# Nanobody edits against a DUF971 domain-containing protein

The target is the DUF971 domain-containing protein from Chitinibacteraceae.

Target sequence: MNPVQLELTPKVLRVSWADLRAEFSFPQLRAECRCTECQAAWLQGEKPDIQPGLVVRDITLIGYYAIQLHFSDGHERGIFPWDYLYKLAINH

Starting nanobody, numbered sequentially from its first residue: QVQLVETGGGLVQAGGSLRLSCAASGNIDSIDLMGWFRQAPGKQRELVAAIYDFGFPEYADSVKGRFTISRDNTKGSVYLQMNSLKPEDTAVYYCAAIEDLFTDTPSYYWGRGTQVTVSS

Every structure here, and every gain, loss or lack of change, is a computed estimate rather than a measurement.

## E58N

The first candidate changed Glu58, in the binder's CDR2. In the starting design, the first incumbent, this side chain hydrogen-bonded to the target's Thr36 and rested against it. The replacement was asparagine.

Predicted affinity decreased sharply, and the starting design remained the incumbent. The model gave no reliable placement for Asn58, so its new contacts can't be read. Asparagine is shorter and uncharged; the lost reach may have weakened the hold on Thr36.

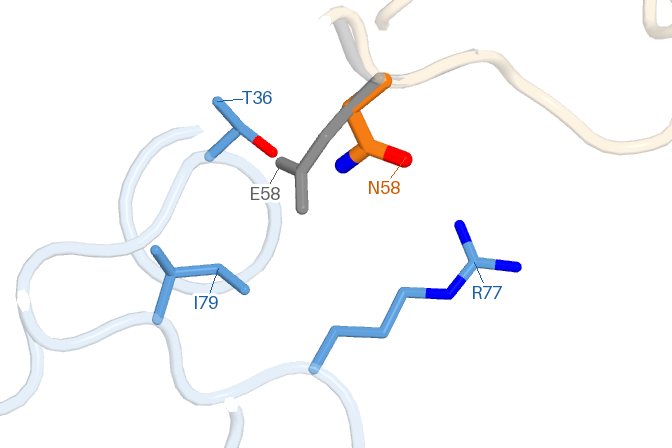
E58N laid onto the earlier design's pose, with the old side chain in gray, the new one in orange and target residues Thr36, Arg77 and Ile79 in blue. Dashes in these pictures mark polar contacts in a single prediction; some don't hold up in repeat predictions, and the text doesn't count them.

## F102M

Next came Phe102, in CDR3. Its ring lay against the target's Arg34, Pro81 and Tyr84. Methionine took its place.

The modelled interface deteriorated, so Phe102 stayed. No trustworthy position emerged for Met102. A plausible reason is the loss of the flat aromatic ring, which a flexible chain doesn't replace.

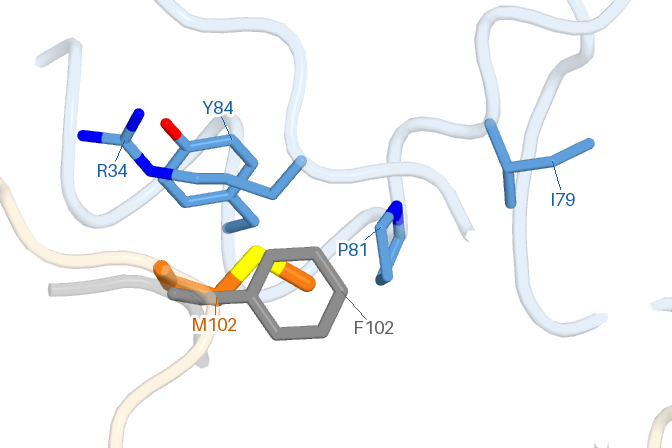
F102M laid onto the earlier design's pose, with target residues Arg34, Ile79, Pro81 and Tyr84.

## L101F

One position back in CDR3, Leu101 touched the target's Arg34 and Gln39. Phenylalanine, larger and aromatic, was the replacement.

This candidate was less likely to bind, by the model, and the incumbent held. Phe101 couldn't be placed with confidence. The bigger ring perhaps fitted poorly where leucine had sat.

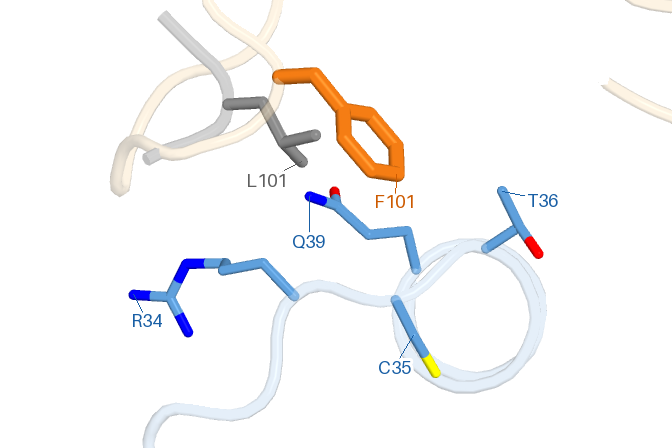
L101F, with target residues Arg34, Cys35, Thr36 and Gln39.

## F54D

Phe54, in CDR2, rested on the target's Tyr65. The replacement was aspartate, which is small and negatively charged.

The predicted effect was strongly negative, and Phe54 was kept. The model settled on no dependable pose for Asp54. Trading an aromatic, water-avoiding side chain for a charge probably cost the contact with Tyr65.

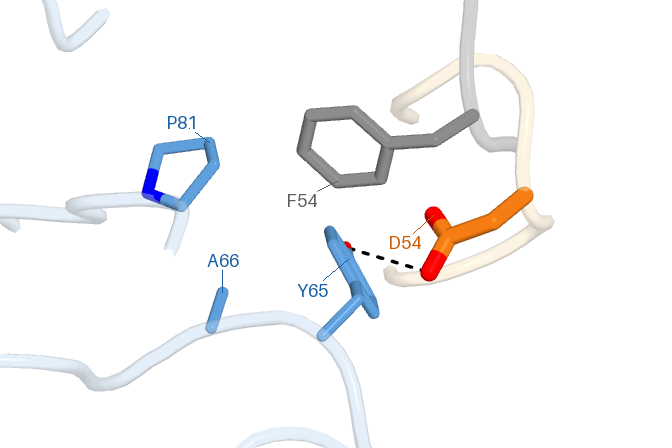
F54D, with target residues Tyr65, Ala66 and Pro81.

## E58V + F102Y

This candidate carried two replacements. Glu58, bonded to the target's Thr36, became valine; Phe102, set against Arg34, Pro81 and Tyr84, became tyrosine.

The pair was predicted to be damaging, and neither change was carried forward. Neither new side chain had a reliable placement. Valine can't form the side-chain hydrogen bond that glutamate made, which may have contributed, but the two effects can't be separated here.

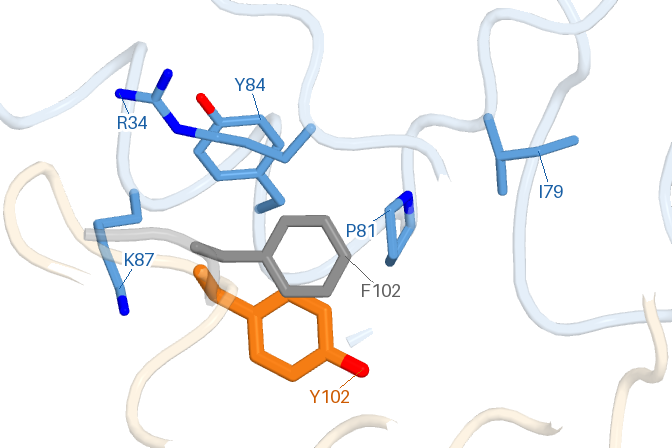
F102Y laid onto the earlier design's pose, with target residues Arg34, Ile79, Pro81, Tyr84 and Lys87.

## F56L

Phe56, also in CDR2, covered the target's Ile62 and Ile79, both hydrophobic. Leucine replaced it, keeping the greasy character but giving up the ring.

Predicted affinity decreased, and the incumbent was unchanged. The position of Leu56 was too uncertain to interpret. Its smaller surface may have covered the two isoleucines less well.

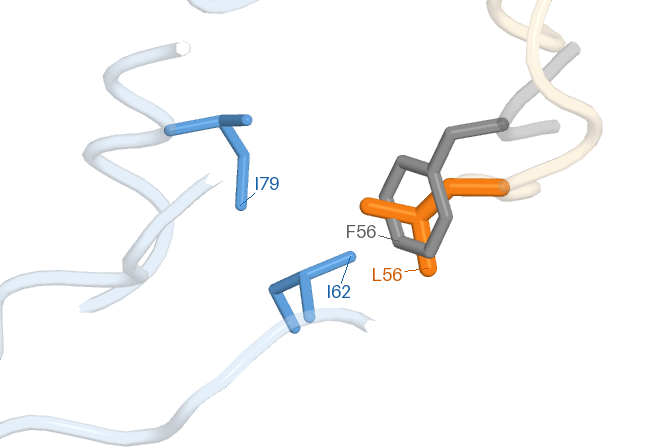
F56L, with target residues Ile62 and Ile79.

## T103L

Thr103, in CDR3, contacted the target through its backbone, which hydrogen-bonded to Arg34. Its replacement was leucine.

The modelled interface improved, and this candidate became the new incumbent. The backbone bond to Arg34 survived, while Leu103 now lay along the target's Lys87. The neighbouring Asp104 also gained a salt bridge with Lys87. The likely reason is extra contact from the larger side chain, with the backbone bond intact.

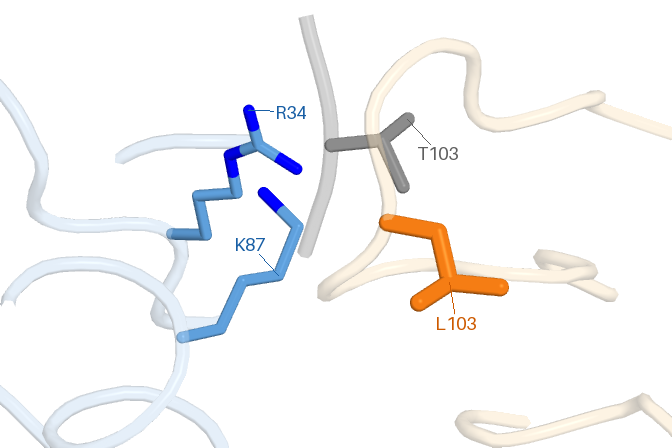
T103L, with target residues Arg34 and Lys87.

## F102V

With Leu103 in place, position 102 came up again. Phe102 still touched the target's Arg34, Pro81 and Tyr84; this time the replacement was valine.

The candidate was much less likely to bind, by the model, and Phe102 remained. Val102 had no confident placement. It is much smaller than phenylalanine, and probably left part of that surface uncovered.

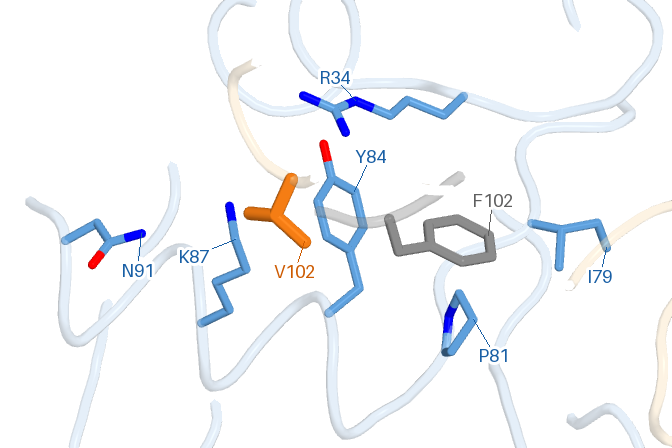
F102V laid onto the earlier design's pose, with target residues Arg34, Ile79, Pro81, Tyr84, Lys87 and Asn91.

## Y108E

Tyr108, near the end of CDR3, hydrogen-bonded to the target's Gln39 and lay against Trp42 and Leu43. Glutamate was put in its place.

This was predicted to be severely damaging, so the incumbent stood. The model couldn't fix a pose for Glu108. A negative charge is a poor substitute for an aromatic ring beside tryptophan and leucine, which may explain the drop.

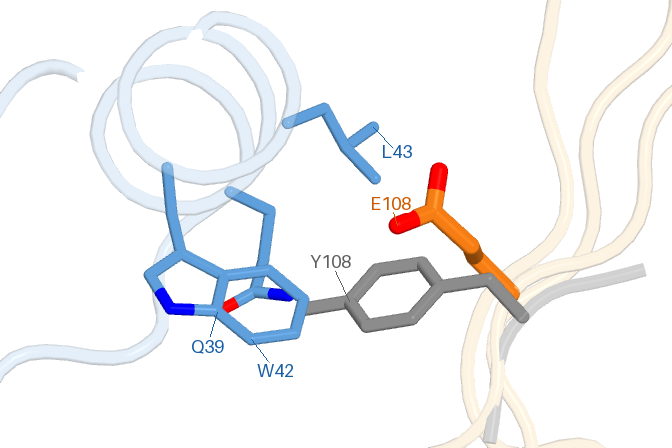
Y108E, with target residues Gln39, Trp42 and Leu43.

## Y52Q

In CDR2, the side chain of Tyr52 hydrogen-bonded to the backbone of the target's Thr36, and its ring touched Thr36 and Ile79. The replacement, glutamine, is polar but not aromatic.

Predicted affinity fell by a large margin, and Tyr52 was retained. Where Gln52 would sit remained unclear. Glutamine can still hydrogen-bond, so the missing ring is the likelier cause.

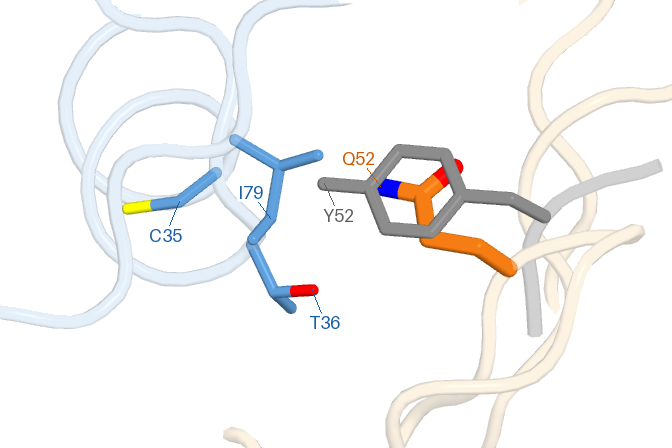
Y52Q, with target residues Cys35, Thr36 and Ile79.

## A50Y + F102I

Two replacements again: Ala50, a small CDR2 residue against the target's Thr36, became tyrosine, and Phe102, still on Arg34, Pro81 and Tyr84, became isoleucine.

The combined effect was strongly negative by prediction, and both were dropped. Neither residue was placed reliably. Tyrosine may have been too bulky for alanine's site, and isoleucine lacks the ring, but this candidate can't apportion the blame.

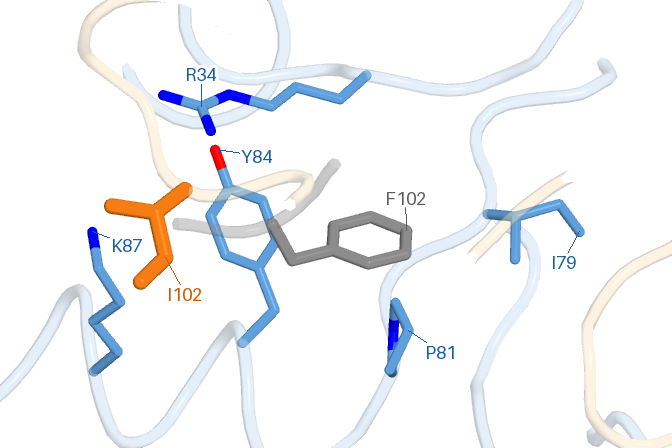
F102I laid onto the earlier design's pose, with target residues Arg34, Ile79, Pro81, Tyr84 and Lys87.

## E58M + L101Q

Here Glu58, bonded to the target's Thr36, became methionine. Leu101, which lay on Arg34 and Gln39 and whose backbone bonded to Arg34, became glutamine.

The modelled interface deteriorated, and the incumbent was kept. The whole binder shifted. Met58 touched Cys35 and Thr36, but Gln101 kept only a marginal contact with Arg34. Binder Asp32 gained a salt bridge with Lys87, while Leu33 lost Thr36, Phe37 lost Ala40, and the backbone bond from Arg45 to Gln44 disappeared. The lost contacts may have outweighed the gains; which replacement caused the shift is unknown.

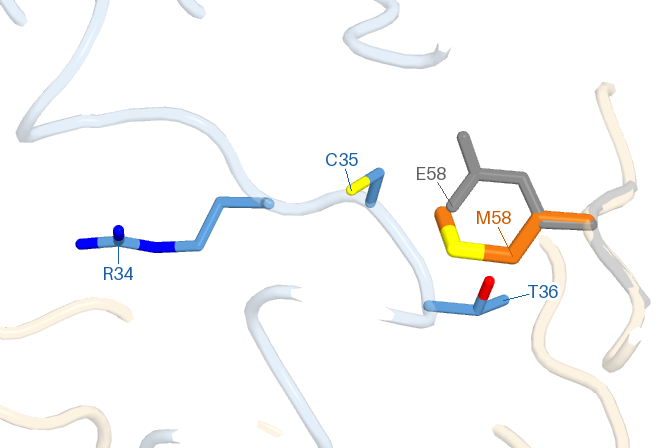
E58M, with the old binder laid onto the new pose and target residues Arg34, Cys35 and Thr36.

## F102W

Phe102 was replaced once more, from the same contacts with the target's Arg34, Pro81 and Tyr84. The new residue was tryptophan.

Predicted affinity increased by a large margin, and Trp102 entered the incumbent. It touched the same three target residues. Elsewhere, Leu47 let go of Thr36 and Tyr108 of Leu43. The contact list alone doesn't account for so large a gain; tryptophan's broader aromatic surface is a reasonable guess.

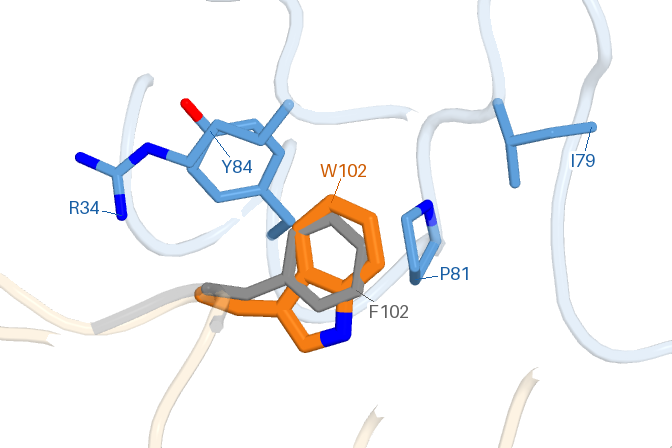
F102W, with target residues Arg34, Ile79, Pro81 and Tyr84.

## F54M + P106Y

Phe54, now touching the target's Ile62, Tyr65 and Ala66, became methionine. In CDR3, Pro106, which only grazed Arg34, became tyrosine.

The pair was predicted to be highly damaging, and the incumbent kept both original residues. Met54 held only Tyr65. Tyr106 did gain contact with Arg34 and a hydrogen bond to Gln39, but Leu101 lost its contact with Gln39. The reduced contact at position 54 may have mattered, though the edits weren't tested apart.

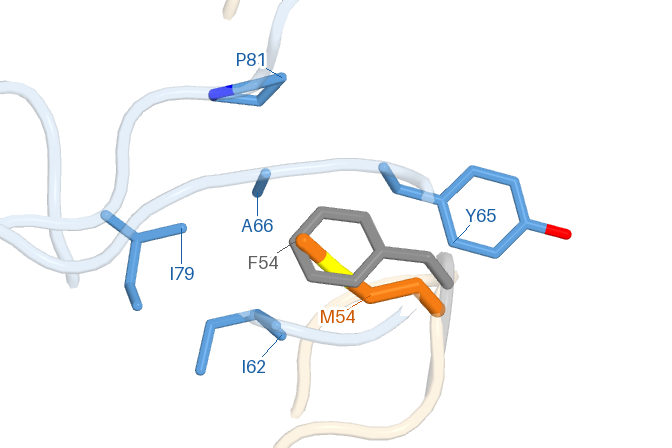
F54M, with target residues Ile62, Tyr65, Ala66, Ile79 and Pro81.

## I98Y

Ile98, at the start of CDR3, lay against the target's Gln39. Tyrosine replaced it.

By the model, binding became much less likely, and Ile98 stayed. Tyr98 still touched Gln39, but Tyr52 lost its hydrogen bond to the backbone of Thr36 and Phe37 lost Leu43. Those losses may be part of the story.

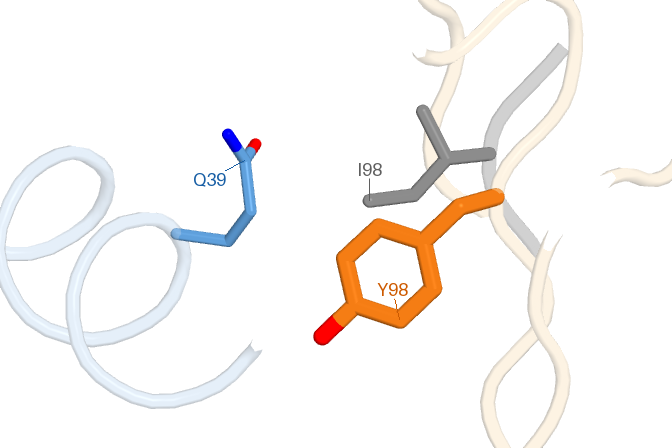
I98Y, with target residue Gln39.

## I98V

The same Ile98, with the same contact to the target's Gln39, was next replaced by valine, a slightly smaller relative.

The predicted effect was strongly negative, leaving the incumbent as it was. Val98 held no lasting contact with the target. Its shorter side chain may simply have fallen short of Gln39.

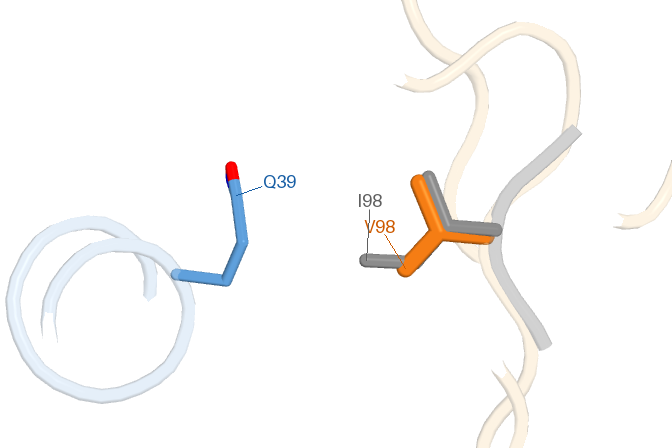
I98V, with target residue Gln39.

## E58Y

In the incumbent, Glu58 hydrogen-bonded to the target's Thr36 and formed a salt bridge with Arg77. The replacement was tyrosine, which gives up the charge.

The candidate was predicted to be advantageous, and Tyr58 was carried forward. It lay against Thr36 and Glu37. Tyr52 gained a hydrogen bond to Thr36, and Phe56 reached Gln68 and Arg77. The larger aromatic surface, with these neighbouring contacts, may have repaid the lost salt bridge.

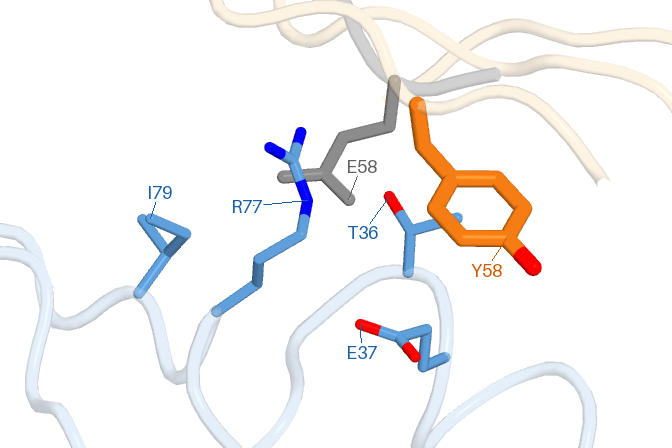
E58Y, with target residues Thr36, Glu37, Arg77 and Ile79.

## I98W + Y108F

The last candidate combined two CDR3 replacements. Ile98, against the target's Gln39, became tryptophan; Tyr108, hydrogen-bonded to Gln39 and touching Trp42, became phenylalanine.

The modelled interface improved, and both changes were adopted. Trp98 touched Gln39 and hydrogen-bonded to it, while Phe108 lay on Leu43. Trp98 may have taken over the polar contact that Tyr108 gave up, but the gain belongs to the pair.

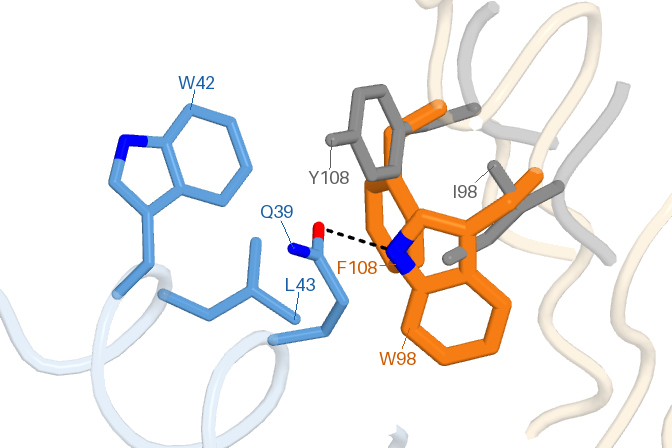
I98W and Y108F, with target residues Gln39, Trp42 and Leu43.

## The overall best

That last candidate was the best overall, with a large predicted gain over the starting design. It carries E58Y, I98W, F102W, T103L and Y108F.

Final sequence: QVQLVETGGGLVQAGGSLRLSCAASGNIDSIDLMGWFRQAPGKQRELVAAIYDFGFPYYADSVKGRFTISRDNTKGSVYLQMNSLKPEDTAVYYCAAWEDLWLDTPSFYWGRGTQVTVSS

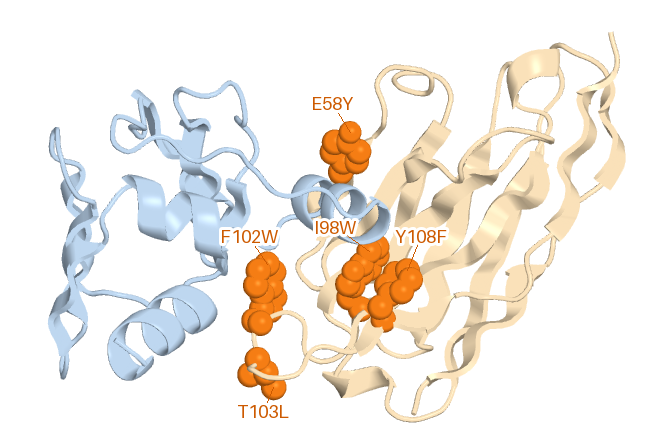
The whole final complex, with the target in pale blue, the binder in pale orange and the side chains that differ from the start as orange spheres.

## What this target wants from a binder

The predictions favor a broad, mostly aromatic surface. Position 102 is the clearest case: tryptophan was best against Arg34, Pro81 and Tyr84, while methionine and valine lost ground alone, and tyrosine and isoleucine did so in pairs.

In CDR2, the predictions favor keeping Tyr52 near Thr36 and Ile79, Phe54 near Tyr65, and Phe56 near Ile62 and Ile79. Position 58 favored tyrosine; asparagine failed alone, valine and methionine only in pairs.

In CDR3, leucine suited position 101 better than phenylalanine, and leucine at 103 added to a backbone bond with Arg34. Asp104 can pair with Lys87. Position 98 is delicate: tyrosine and valine scored poorly, and tryptophan succeeded only alongside Y108F. Position 108 seems to want an aromatic ring.

What to avoid, by these predictions, is acidic side chains at 54 and 108, a non-aromatic glutamine at 52, and small side chains at 102. Bulk at position 50 is suspect, but was tested only together with F102I.